The target was the PTS transporter subunit EIIB from an unclassified Cellulomonas, or possibly one domain of it.

Target sequence (residues cited without a prefix): MTEVDAARVADALLAAVGGVGNIALLTRCWARLRFELVNPDAVDRDAVSAVPEVVLGVHQHGQFQVVLRAGLLETFAALENLLLQPRPAQDRRDEDAPYER

Starting antibody Fv (heavy chain H: and light chain L:, each numbered sequentially): VH: EVQLQESGPSLVKPSQTLSLTCSVTGDSLRHLYWSWIRKFPGNKLEYMGYINIHGAAIYHPSLKSRISITRDTSKNQHYLQLSSVTTEDTATYYCANVQGDYWGEGTLVTVSA VL: DIVLTQSPATLSVTPGDSVSLSCRASQSVSDNLHWYQQKSHESPRLLIKYATDLQSGIPSRFSGSGSGTDFTLSINSVETEDFGMYFCQQTDRSPFTFGGGTKLEIK

Predicted structure:
């Protein structure tokens, strides 16, 4: 999976699970992305299934879990980047650049 | 590099509230999830809870009635409050990120009359 | 709560020995089992994530295996700096839990 593909998949999954405001904790295992969600009912299951790289999405163990065909680690890193982007202006004094998409 | 440091009183009397601060410095200001873990005498570890990216805390169910985890993003600090302590709360308290790759040095808190 | 049972409680070895430490989960945790080392007067140090993923800066003599309920941390040719406590942790579901630990000590 290319870096561009991982960024696209991450953006699609982020939107499908209800956006940054709906993610309480993002983790993974070797096979799955694992989203602990503020509101699990906000998941757009059709949008998740529409992502070509997604094998399945399932609510399990208090999480929404997503299996990818490939690129799990790259997609997880891309999602982490999206979650780590600070609110503008409130988080400014850091010398490190804000994360890209 | 990330550095975490716990601070607060090392002696607390029964029935009081234990209050600790974790100060985070270094390049890891981008880490989103901060947790408290404690180690009892006898090497038993307990994951007490964590604070998520929105400032909401998730607690171990056995502690939920008396624990509070909060943060101040402007100071890059997060806080533990544990009310109504007993001698069974004597432990070394650590702050860490949820991923587990950064830990504070730990601070021993003794609960004693 | 998922209970993690570590065995043995204490393992006495001579430097150069190869050892295996066991962690057994009361129900499947998939591969969400992680290993920590804690030496005297130090904080826990993450060695292995997701059962098998050796963390950056950890010597290659450490390795992890297993999935589901049975997990093993292996140390090939123990060195003197390896003595201390070893804990497993699961993060498959809340509450996250730790095993009771294995003490690795010099014989």
């Amino acid at each position: 999976m290319t870096e561009v593909d991982a960024a696209r998949v991450a953006d699609a999954l982020l939107a499908a699970v209800g956006g940054v405001g709906n993610i309480a904790l993002l983790t993974r295992c070797w096979a799955r992305l694992r989203f602990e969600l503020v509101n699990p009912d906000a998941v757009d299951r059709d949008a998740v299934s529409a992502v070509p790289e997604v094998v399945l999405g399932v609510h399990q163990h208090g999480q929404f879990q997503v299996v990818l065909r490939a690129g799990l680690l790259e997609t997880f890193a891309a999602l982490e980047n999206l979650l780590l982007q600070p609110r503008p202006a409130q988080d400014r004094r850091d010398e490190d650049a804000p994360y890209e998409r | 590099e990330v550095q975490l440091q716990e601070s607060g009183p090392s002696l607390v009397k029964p029935s009081q509230t234990l209050s600790l601060t974790c100060s985070v410095t270094g390049d890891s200001l981008r880490h989103l999830y901060w947790s408290w873990i404690r180690k009892f005498p006898g090497n038993k570890l307990e994951y007490m809870g964590y604070i998520n990216i929105h400032g909401a805390a998730i607690y171990h169910p056995s502690l939920k009635s008396r624990i509070s985890i909060t943060r101040d993003t402007s100071k890059n600090q997060h806080y533990l409050q544990l009310s109504s302590v007993t001698t069974e709360d004597t432990a070394t308290y650590y702050c860490a990120n949820v991923q587990g790759d950064y830990w504070g040095e730990g601070t021993l808190v003794t609960v004693s009359a | 709560d998922i209970v993690l049972t570590q065995s043995p409680a204490t393992l006495s070895v001579t430097p150069g020995d190869s050892v295996s430490l066991s962690c057994r989960a009361s129900q499947s945790v998939s591969d969400n089992l992680h290993w920590y080392q804690q030496k005297s007067h130090e904080s826990p140090r993450l060695l292995i994530k997701y059962a098998t993923d050796l963390q950056s800066g950890i010597p290659s003599r450490f390795s992890g295996s297993g999935s589901g309920t049975d997990f093993t941390l292996s140390i090939n040719s123990v060195e003197t700096e390896d003595f201390g406590m070893y804990f497993c942790q699961q993060t498959d579901r809340s509450p996250f839990t730790f095993g009771g630990g294995t003490k690795l000590e010099i014989k």

All structures and effects on binding described here were computed, and none was confirmed by experiment.

The first trial, H:A56→P in CDR-H2, gave a predicted gain in affinity. Alanine had made no stable contact, whereas proline rested against V38, which may have helped. Elsewhere, H:H54 gained a hydrogen bond to the L83 backbone and L:Y50 lost one to the R28 backbone. The substitution was carried forward.

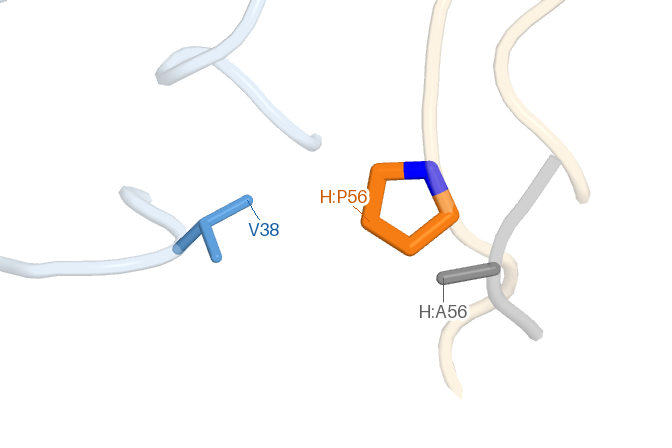
H:A56→P is shown with V38, with the old side chain in gray, the new one in orange and target residues in blue. Throughout, dashed lines are the polar contacts of just the one model drawn; the description keeps to bonds found in a majority of the models.

With H:L29→G in CDR-H1, predicted binding was essentially untouched. Leucine had no persistent contact and glycine only grazed L84, so little interface was at stake, although H:P56 picked up contact with A24. Leucine was retained.

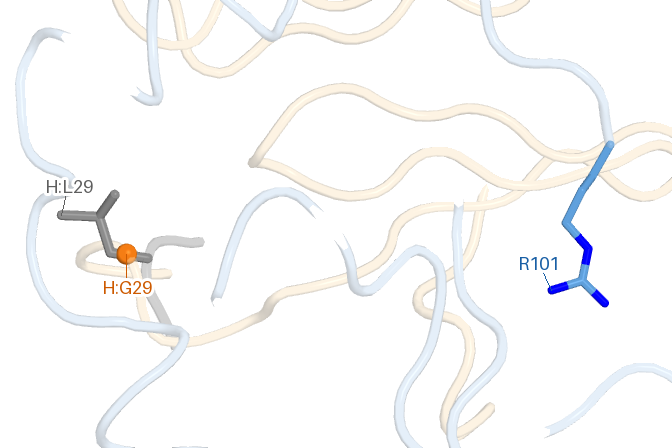
H:L29→G is shown with R101.

Once L:D31→S was introduced in CDR-L1, the modelled interaction weakened. Aspartate had lain against C29 and W30 and hydrogen-bonded to the W30 backbone, while serine kept only the packing on W30. The binder shifted, and new hydrogen bonds from L:N32 to R34 and from L:Y50 to the R28 backbone apparently did not compensate. Aspartate was kept.

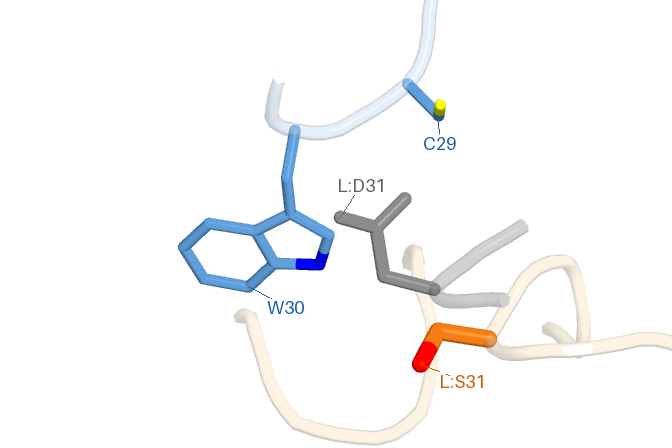
L:D31→S is shown with C29 and W30.

H:I58→R in CDR-H2 was expected to make binding better. Arginine preserved isoleucine's contact with A24, reached Y99 and hydrogen-bonded to the L37 backbone, while H:Y50 and H:P56 also settled against A24. A long side chain with a polar tip probably suited this mix of nonpolar surface and exposed backbone. The variant became the best design so far.

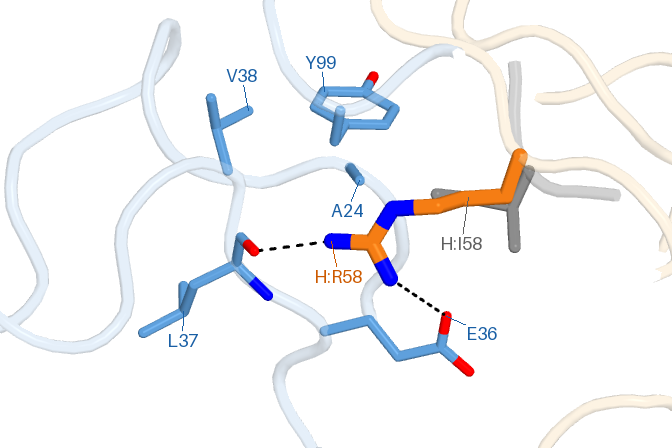
H:I58→R is shown with A24, E36, L37, V38 and Y99.

Predicted binding by the H:Y50→L variant, also in CDR-H2, surpassed that of the best design so far. Tyrosine had touched A24 and L25 and hydrogen-bonded to E36; leucine contacted only L25. H:L32 gained contact with E80, but H:K64 lost R101 and L:Y50 lost W30. These mostly lost contacts did not explain the gain, though a compact aliphatic residue may have fitted L25 better. Leucine was adopted.

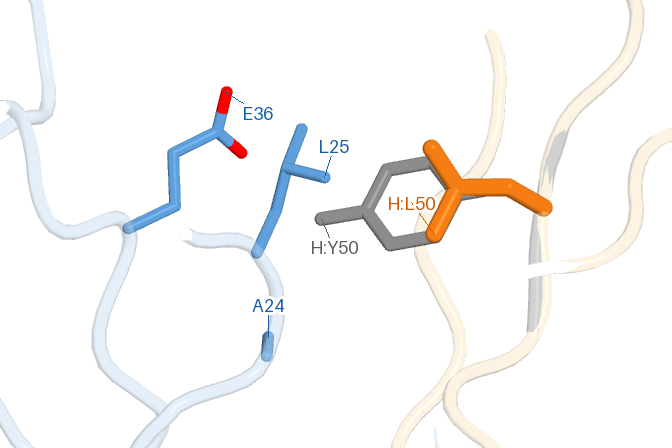
H:Y50→L is shown with A24, L25 and E36.

H:G55→R in CDR-H2 looked like a large downgrade in silico. Glycine had made no lasting contact, but with arginine the complex could not be modelled with confidence. Contacts therefore offered no explanation; the loop may have needed glycine's flexibility or lacked room for a large side chain. The substitution was discarded.

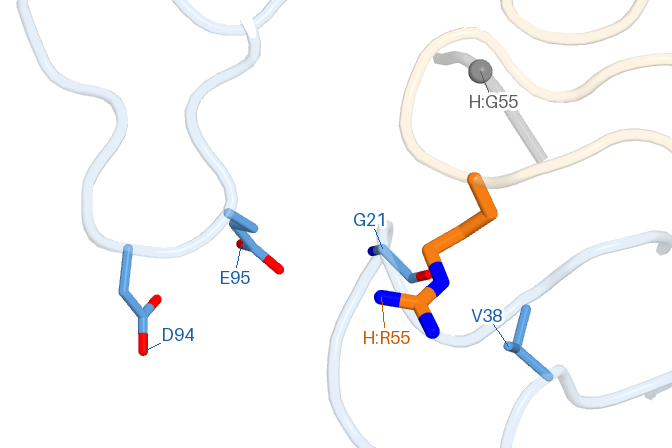
H:G55→R is shown with G21, V38, D94 and E95.

H:L32→S in CDR-H1 produced a large predicted loss in affinity. Leucine had packed against E80, L83 and L84 on a target helix, whereas serine only brushed the two leucines. The binder moved, and L:Y50 regained contact with W30. A small polar residue probably could not cover this hydrophobic patch, and leucine stayed.

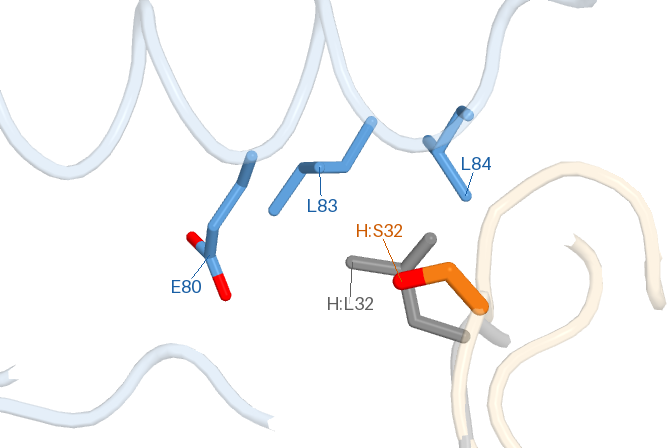
H:L32→S is shown with E80, L83 and L84.

With L:N32→S in CDR-L1, modelled binding improved. Asparagine had contacted C29 and hydrogen-bonded to the R28 backbone; serine bonded to R34 instead. The L:T91 backbone also gained a hydrogen bond to R34, while H:H54 lost a backbone bond to R87. The shorter side chain may have let the light chain close around R34. This became the best design so far.

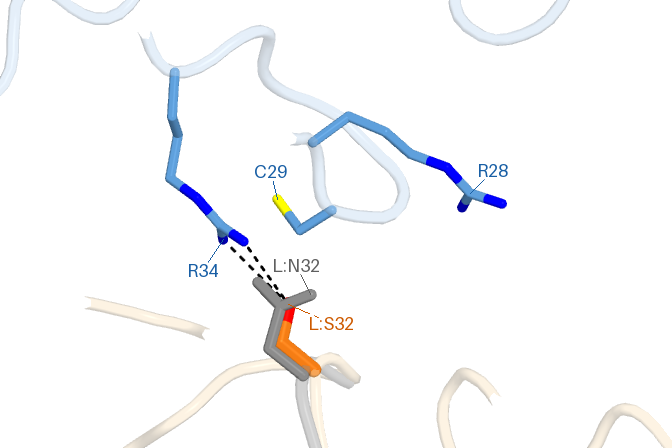
L:N32→S is shown with R28, C29 and R34.

Once H:P56→A restored the original CDR-H2 residue, the predicted interaction persisted largely unaltered. Proline by then touched A24, V38 and Y99. Alanine kept only A24, and H:I53 gained contact with L84. Proline was retained, but its earlier advantage seemed to depend on the surrounding sequence.

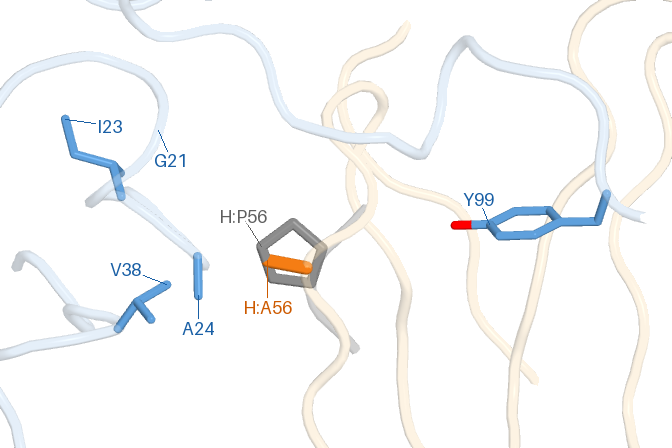
H:P56→A is shown with G21, I23, A24, V38 and Y99.

H:Y33→A in CDR-H1 was expected to make binding poorer. Tyrosine had laid its ring on L25 and hydrogen-bonded to the L26 backbone, and alanine did neither. New contact between H:N52 and A24 apparently did not replace this hold on the target strand, so tyrosine was kept.

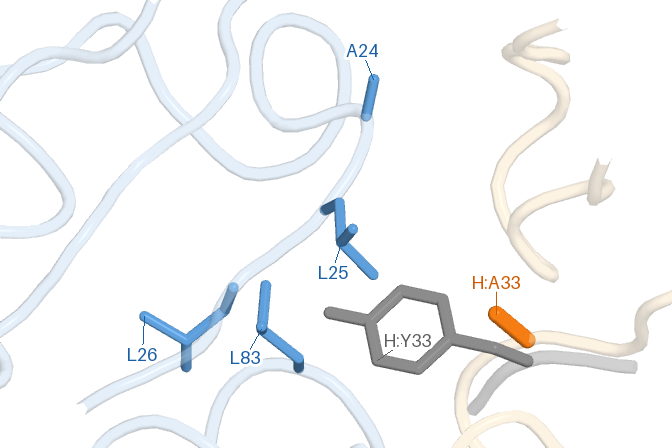
H:Y33→A is shown with A24, L25, L26 and L83.

Modelled binding by the H:R58→N variant trailed that of the best design so far. In this background, the CDR-H2 arginine formed a salt bridge with E36 as well as contacting A24 and the L37 backbone. Asparagine managed only a hydrogen bond to E36. As isoleucine had also fared worse, both reach and positive charge probably mattered, and arginine remained.

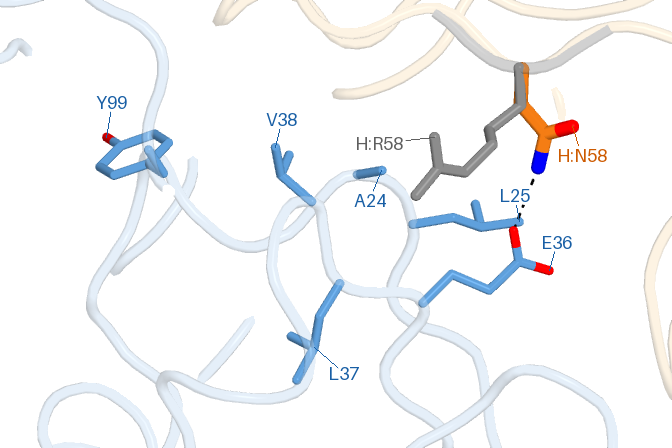
H:R58→N is shown with A24, L25, E36, L37, V38 and Y99.

L:R93→H in CDR-L3 looked like a downgrade in the computation. Both residues lay against H61, but only arginine hydrogen-bonded to it. The shorter, stiffer histidine presumably could not position a polar group for that bond, and it was not adopted.

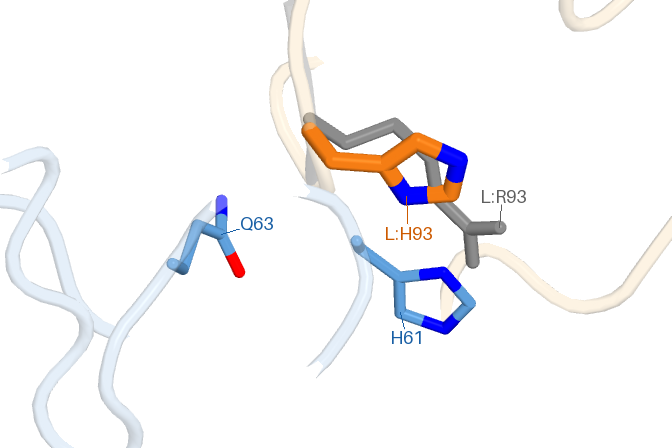
L:R93→H is shown with H61 and Q63.

H:L29→I in CDR-H1 gave no appreciable change in predicted affinity. Both side chains made only marginal contact with L84. Together with the glycine result, this suggested that the position contributed little to the interface. Leucine was left in place.

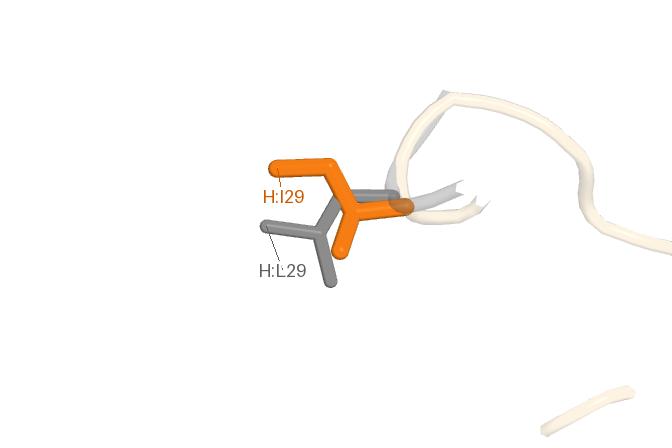
H:L29→I is shown with no target residue close enough to be drawn.

With H:Y33→W in CDR-H1, predicted binding was compromised. Tryptophan contacted L25, L26 and L83, but hydrogen-bonded to the backbone of A24 rather than L26. Since alanine had also lost the L26 bond, that bond and the fit of the tyrosine ring probably counted for more than bulk. Tyrosine again stayed.

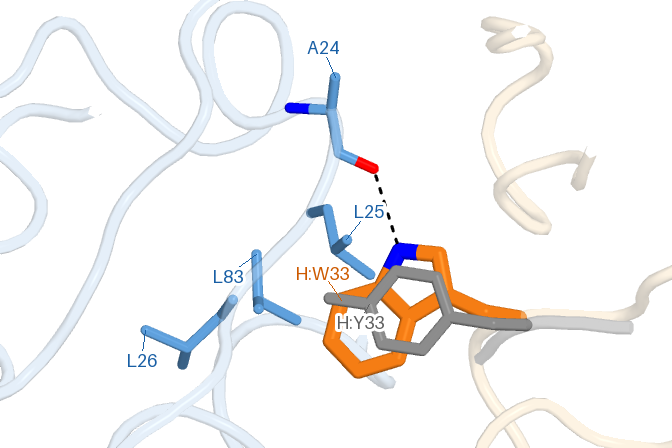
H:Y33→W is shown with A24, L25, L26 and L83.

Once H:N52→T was introduced in CDR-H2, the computed interaction weakened. Asparagine had hydrogen-bonded to the backbone of I23 and A24, whereas threonine scarcely reached A24. H:P56 also lost A24 and H:R58 lost its bond to L37, suggesting that the amide helped seat the whole loop. Added contacts from H:R58 to Y99, L:S30 to R34 and L:Y50 to W30 seemed insufficient, and asparagine was kept.

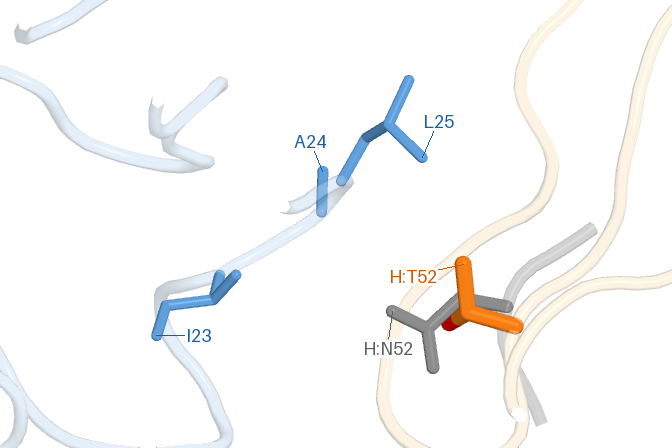
H:N52→T is shown with I23, A24 and L25.

L:S94→N in CDR-L3 was expected to leave binding comparable. Serine's hydrogen bond to E36 gave way to a glancing contact, and H:R58 lost its contacts with A24 and the L37 backbone. The contacts did not explain why these losses were tolerated. Serine was retained.

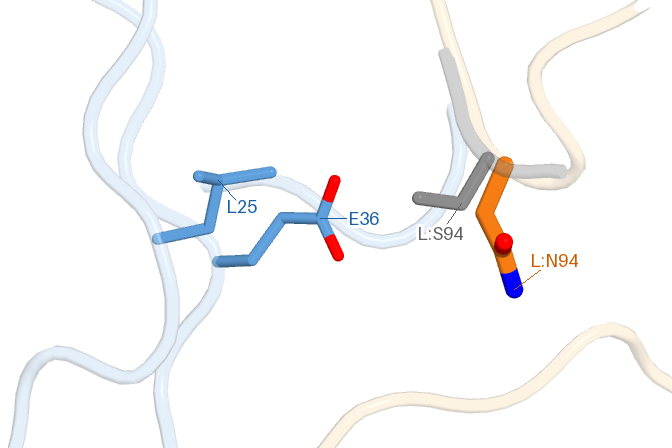
L:S94→N is shown with L25 and E36.

The best design overall carried H:Y50→L/H:A56→P/H:I58→R/L:N32→S. It was predicted to bind far better than the starting Fv, and its interface was modelled with confidence.

Final sequence: VH: EVQLQESGPSLVKPSQTLSLTCSVTGDSLRHLYWSWIRKFPGNKLEYMGLINIHGPARYHPSLKSRISITRDTSKNQHYLQLSSVTTEDTATYYCANVQGDYWGEGTLVTVSA VL: DIVLTQSPATLSVTPGDSVSLSCRASQSVSDSLHWYQQKSHESPRLLIKYATDLQSGIPSRFSGSGSGTDFTLSINSVETEDFGMYFCQQTDRSPFTFGGGTKLEIK

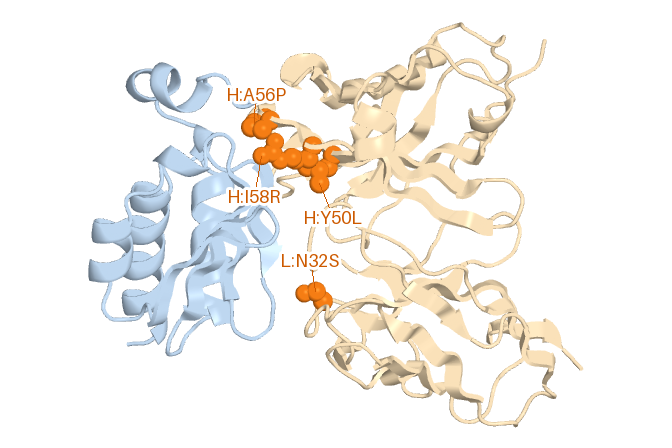
The whole final complex is shown with the target in pale blue, the binder in pale orange and the side chains that differ from the start as orange spheres.

For this target, the predictions favored hydrophobic cover of exposed leucines combined with well-placed polar bonds. In the heavy chain, that meant leucine at H:32 against L83 and L84, leucine at H:50 against L25, and tyrosine at H:33 spanning L25 and the L26 backbone. They also favored an amide at H:52 for the I23 and A24 backbone, a long cationic side chain at H:58 near E36, and glycine at H:55. In the light chain, they favored aspartate at L:31 against C29 and W30, a small hydroxyl side chain at L:32 for R34, and arginine at L:93 for H61. L:D92, which formed a salt bridge with R34, was never varied.

H:29, L:94 and, in the improved background, H:56 tolerated the alternatives tried. The predictions argued most strongly against arginine at H:55 and a small polar residue at H:32. They also disfavored shrinking or enlarging H:Y33, and shortening the polar side chains at H:52, H:58, L:31 and L:93.